User: A tryptophan sits among loops and short helical stretches at a site on NrdI, a Staphylococcus aureus protein. How does this 92-residue minibinder meet it?

Target: MKIIYFSFTGNVRRFIKRTELENTLEITAENCMEPVHEPFIIVTGTIGFGEVPEPVQSFLEVNHQYIRGVAASGNRNWGLNFAKAGRTISEEYNVPLLMKFELHGKNKDVIEFKNKVGNFNENHGREKVQSY

Starting binder: MSKKERKREAEREAKALMFEYQRITDNISAEVMDEGIPLDDVLASSKKKLKQIKKLLKKILKHPAISEERKEFHKQSYKHYKKVVKKLEKLA

Structure prediction before any mutation:
Amino acid sequence: MKIIYFSFTGNVRRFIKRTELENTLEITAENCMEPVHEPFIIVTGTIGFGEVPEPVQSFLEVNHQYIRGVAASGNRNWGLNFAKAGRTISEEYNVPLLMKFELHGKNKDVIEFKNKVGNFNENHGREKVQSY
Amino acid sequence: MSKKERKREAEREAKALMFEYQRITDNISAEVMDEGIPLDDVLASSKKKLKQIKKLLKKILKHPAISEERKEFHKQSYKHYKKVVKKLEKLA
């Protein structure tokens, strides 16, 4: 499963590096309009009072047919807006919100994310086999 | 510059102030939760960042394009980070 991520403050980048997942792509202002042509999970930070970052919005306009899930980072000091970008994407594109985590995440959050990605790949694989 | 253009510029300025405030406060919180950074270094960095967000708070509180609700949020957020720095001082 491809992991597409956006890092506002470097925290999401640090989280993804700690997962040691290899099939990853960071969204930048330079690549946010590029098609990816394969299924992906998006991991994003939250901006302001719960907004989806603009580069992430641009990326999903081009690639929305391939999104399969979302995880979001935030700061608990934002209260009700903590990691709200994840819920917004989940509702807009009808995909599961896999998890929320704080900033660069604790070790348990890294482990949980890797497990959820692994389970997601396993479930998709069985569905494809059944379709044949 | 038209009234519409002045309003858009004020809204961009307001957004930029709140983005920079968030960037700094997110970094304080991230450093505090990072067990790999020596506590004295977290304290020194957080003291500098607290001064920076105090200056940003003053600009946020005066800004005509920022709602009273969002101004109040930043006041409470600053009080929280002041307490964080005080706790770090006791531990260091």

Model: The binder's first and third helices both touch that residue, target Trp78. Every structure and outcome here is a computed prediction, with no binding measurement behind it.

User: In helix 1, binder Gln22 touches target Phe8 and Trp78 and hydrogen-bonds to the backbone of Thr46 and Gly48. In helix 3, Arg70 and Phe73 meet target Phe49, with Phe73 also reaching Trp78. Would Gln22His, Arg70Leu and Phe73Lys make a stronger or weaker candidate?

Model: Far weaker, the prediction suggests. No reliable pose emerges, and the blame cannot be divided among the three.

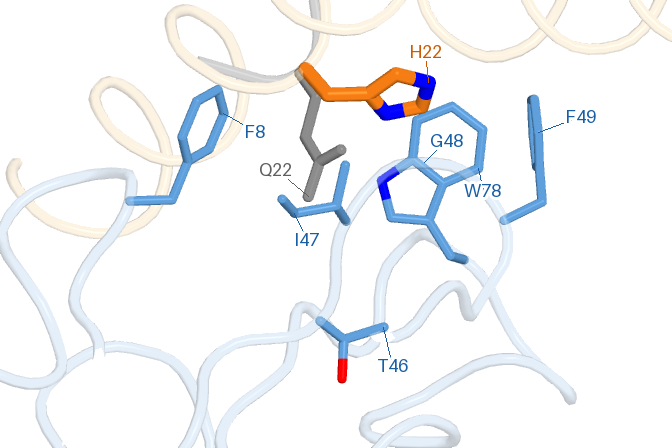
Gln22His near target Phe8, Thr46, Gly48 and Trp78, with the old side chain gray, the new orange and target residues blue. These views use one predicted model apiece and draw its polar contacts as dashes; the text goes by what most predictions agree on, which may be fewer bonds.

User: In helix 1, Phe19 touches target Phe8 and Ile47, and Met33 lies along target Leu103 to Gly105. In helix 3, His80 hydrogen-bonds to target Asn77. Do Phe19Met, Met33Tyr and His80Tyr make the binder stickier?

Model: No, it is predicted to be less sticky. Those contacts persist and Tyr33 adds target Glu102 and Lys106, although binder Asp26 leaves target Leu103. The contacts don't clearly explain the decline.

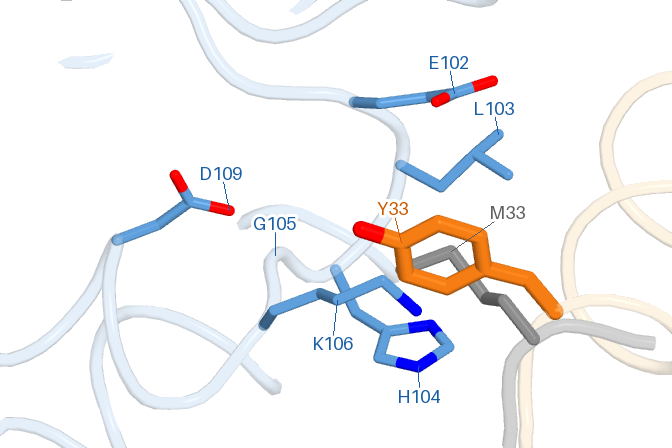
Met33Tyr beside target Glu102 through Lys106.

User: Determine whether binding rises after Gln22Asn and Ser29Asn. The first shortens the backbone-binding glutamine, while Ser29, also in helix 1, only grazes target Asn75, Asn77 and Leu103.

Model: No, predicted binding falls sharply, leaving the binder's placement uncertain. Asn22 may be too short to reach the target backbone, though Asn29 could contribute.

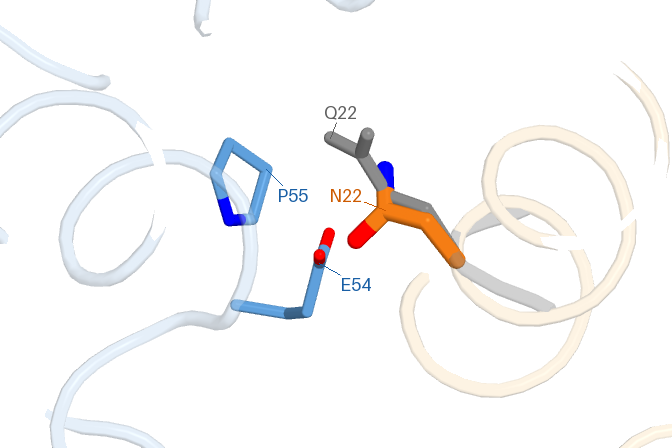
Gln22Asn, with the old binder laid onto the new pose, near target Glu54 and Pro55.

User: Arg70 and His74 in helix 3 both rest on target Phe49. With Arg70Lys and His74Phe, would the binder hold on more firmly?

Model: Yes, more firmly as modelled, and both are carried forward. Each keeps its Phe49 contact, and Phe74 adds target Trp78. A nonpolar ring plausibly suits this aromatic pair better than histidine does.

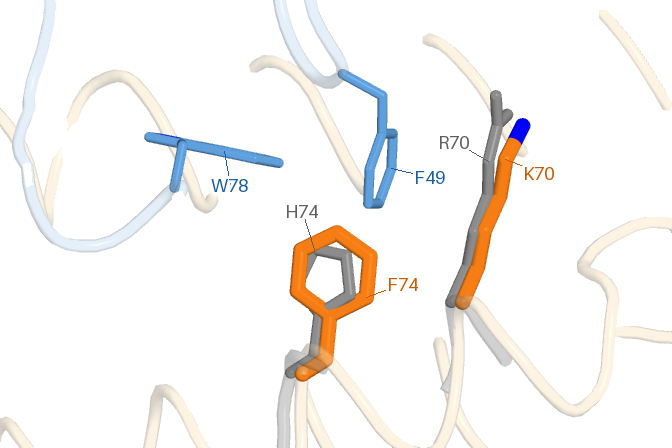
His74Phe and Arg70Lys with target Phe49 and Trp78.

User: In helix 1, Phe19 now touches only target Ile47, and Asn27 brushes target Thr9. Binder loop residue Glu35 has no lasting contact. Would a Phe19His, Asn27Phe and Glu35Asp mutant bind less well than the best design so far?

Model: No, it is expected to bind better, so all three stay. His19 meets target Phe8 and Ile47, while Phe27 remains marginal and Asp35 unengaged. Binder Arg23 gains target Phe8, Asp26 hydrogen-bonds to target Thr9, and Met33 reaches target Lys106, suggesting that helix 1 sits better overall.

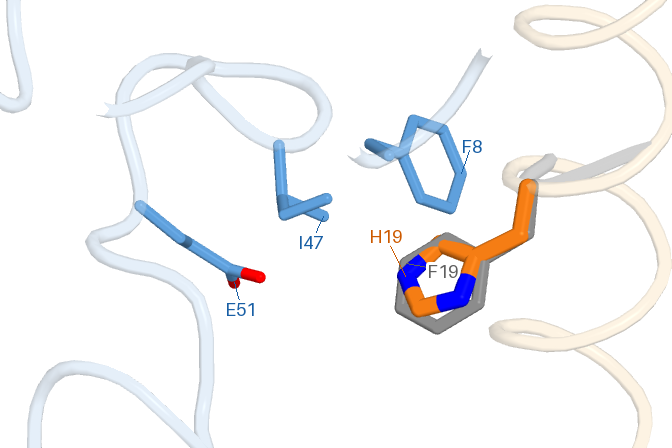
Phe19His with target Phe8, Ile47 and Glu51.

User: Next to Gln22 and its backbone bonds, Arg23 leans on target Phe8 and Thr9, and Thr25 skims target Asn75. Do Gln22Met, Arg23Leu and Thr25Asn give a better binder?

Model: No, a much poorer one is predicted. Met22 touches target Ile47 to Phe49 and Trp78, Leu23 adds target Ile47, and Asn25 stays peripheral. Methionine cannot replace glutamine's hydrogen bonds, and binder Asp26 also loses target Thr9. Extra nonpolar contact apparently fails to compensate.

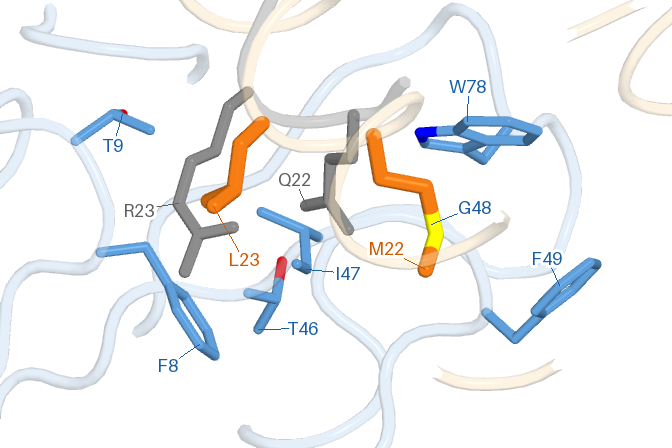
Gln22Met and Arg23Leu with target Phe8, Thr9, Thr46 through Phe49, and Trp78.

User: Binder Phe27 grazes target Thr9, Phe73 contacts target Phe49 and Trp78, and Ser77 in helix 3 hydrogen-bonds to target Asn77. Would Phe27Leu, Phe73Tyr and Ser77Asn make a stronger or weaker candidate?

Model: Much weaker by prediction, with no trustworthy pose. The larger helix 3 side chains might crowd the interface, but that is conjecture.

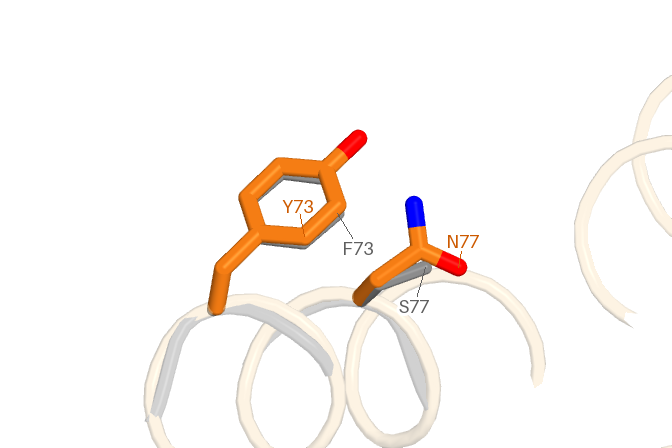
Phe73Tyr and Ser77Asn, with the old binder laid onto the new pose.

User: Neither Tyr21 in helix 1 nor Asp40 in helix 2 consistently touches the target. Do Tyr21Trp and Asp40Ser make the binder stickier?

Model: Yes, stickier as computed, and both are kept. Neither new residue makes a steady target contact, so the contacts leave this gain unexplained.

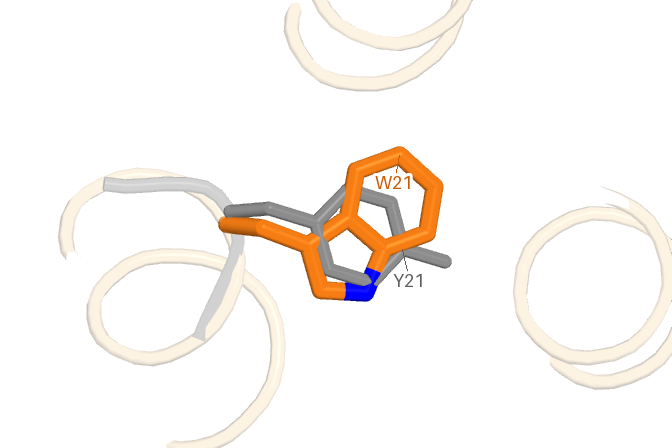
Tyr21Trp, with no target residue close enough to draw.

User: Binder His19 touches target Phe8 and Ile47, Ala30 skims target Asn11, Leu103 and His104, and Lys70 meets target Phe49. Determine whether binding rises after His19Gln, Ala30Gly and Lys70His.

Model: No, predicted binding falls. His70 keeps target Phe49, but Gln19 loses target Ile47. Removing that ring may cost packing, and glycine may loosen helix 1.

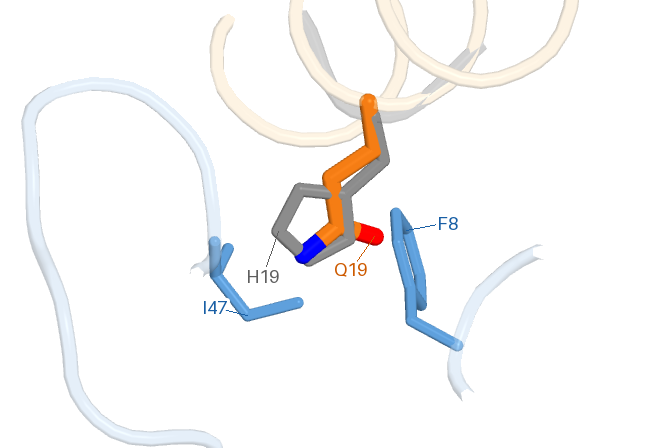
His19Gln with target Phe8 and Ile47.

User: In helix 1, Arg6 has no regular target partner, while Ser29 now hydrogen-bonds to target Asn75. With Arg6Lys and Ser29Asp, would the binder hold on more firmly?

Model: No, about as firmly in the prediction, so neither is kept. Asp29 bonds to target Asn75 and Asn77, but binder Ser77 loses its bond and Tyr81 switches from target Asn75 to Asn77. The network seems merely rearranged.

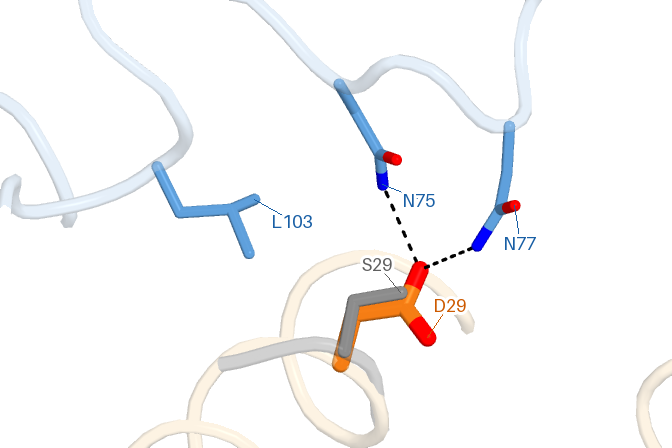
Ser29Asp with target Asn75, Asn77 and Leu103.

User: Asp26 in helix 1 hydrogen-bonds to target Thr9 and Asn75, Met33 covers target Leu103 to Lys106, and Lys70 meets target Phe49. Would an Asp26Thr, Met33Tyr and Lys70Val mutant bind less well than the best design so far?

Model: Yes, far less well as modelled, and without a dependable pose. Threonine may fail to bridge aspartate's partners, though Tyr33 also appears in an earlier losing mutant.

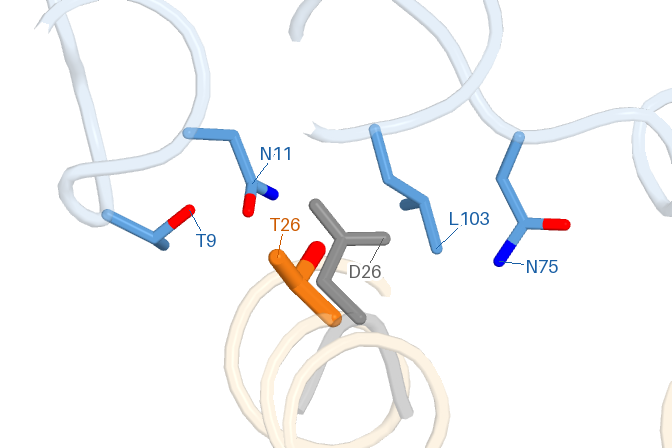
Asp26Thr with target Thr9, Asn11, Asn75 and Leu103.

User: In helix 1, Met18 brushes target Phe49, His19 touches target Phe8 and Ile47, and Phe27 now lacks a steady contact. Do Met18Glu, His19Phe and Phe27Asn give a better binder?

Model: No, it is predicted to be poorer. Glu18 and Phe19 keep those partners, but binder Arg23, Ser29 and Met33 lose target Phe8, Asn75 and Lys106, respectively. Reversing two earlier substitutions may unsettle helix 1, though the new charge could also matter.

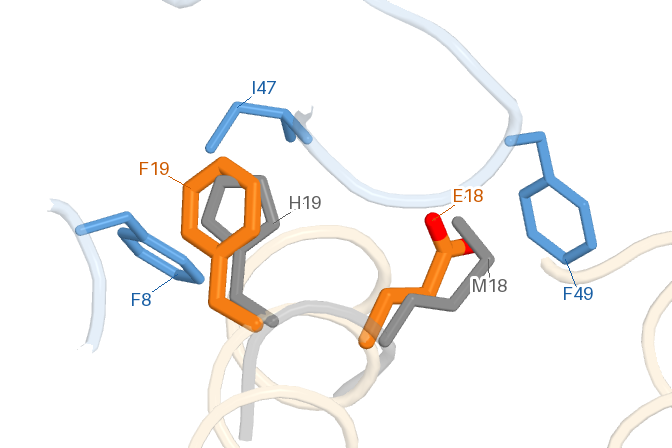
His19Phe and Met18Glu with target Phe8, Ile47 and Phe49.

User: Binder Thr25 hardly reaches target Asn75, and His80 rests against target Asn77. Would Thr25Ser and His80Thr make a stronger or weaker candidate?

Model: Neither; predicted binding seems equivalent, and they are dropped. Ser25 stays marginal and Thr80 only grazes target Asn77, suggesting that this ring contributes little.

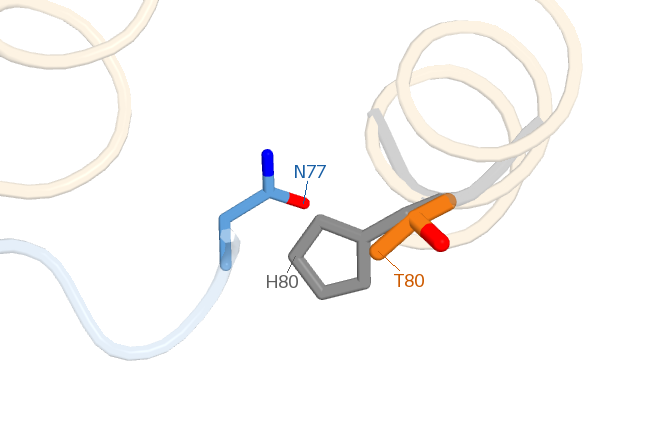
His80Thr beside target Asn77.

User: Binder Ala30 lightly contacts target Asn11, Leu103 and His104, while Phe73 and Phe74 both press on target Phe49 and Trp78. Do Ala30Arg, Phe73Leu and Phe74Leu make the binder stickier?

Model: No, far less sticky as computed, with an uncertain pose. Leucines may cover the target's rings poorly, or arginine may be too bulky at position 30.

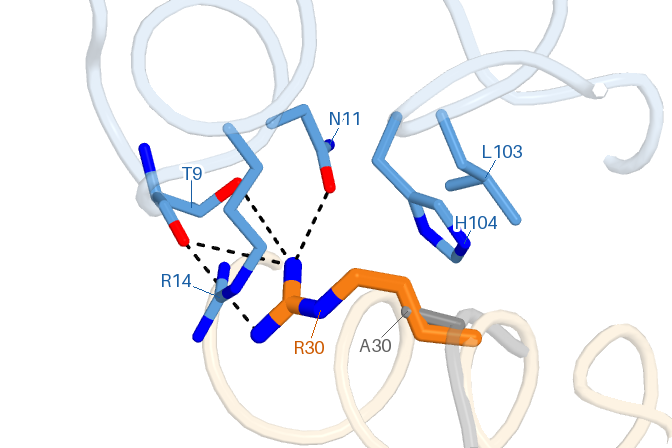
Ala30Arg with target Thr9, Asn11, Arg14, Leu103 and His104.

User: Which design is best overall?

Model: The one carrying Phe19His, Tyr21Trp, Asn27Phe, Glu35Asp, Asp40Ser, Arg70Lys and His74Phe. It is predicted to bind far better than the start, with a confidently modelled interface.

Final binder: MSKKERKREAEREAKALMHEWQRITDFISAEVMDDGIPLSDVLASSKKKLKQIKKLLKKILKHPAISEEKKEFFKQSYKHYKKVVKKLEKLA

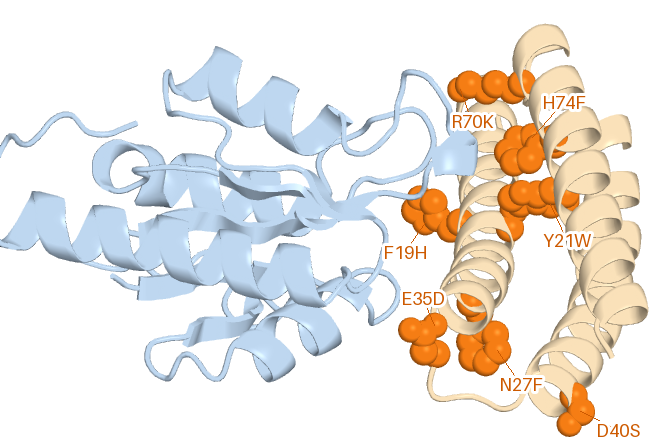
The final complex, with the target pale blue, the binder pale orange and side chains that differ from the start as orange spheres.

User: What does this target want from a binder?

Model: In helix 1, the predictions favor a glutamine at 22 reaching the target backbone at Thr46 and Gly48, and an aspartate at 26 bridging target Thr9 and Asn75. Around them, His19 covers target Phe8 and Ile47, and flexible Met33 follows the target's Leu103 loop. In helix 3, they favor phenylalanines at 73 and 74 against target Phe49 and Trp78, while position 80 seems more tolerant.

They disfavor trading hydrogen bonds for nonpolar bulk. Every mutant replacing binder Gln22, Asp26 or Phe73 fares far worse, so those look safest left alone, although none is changed in isolation.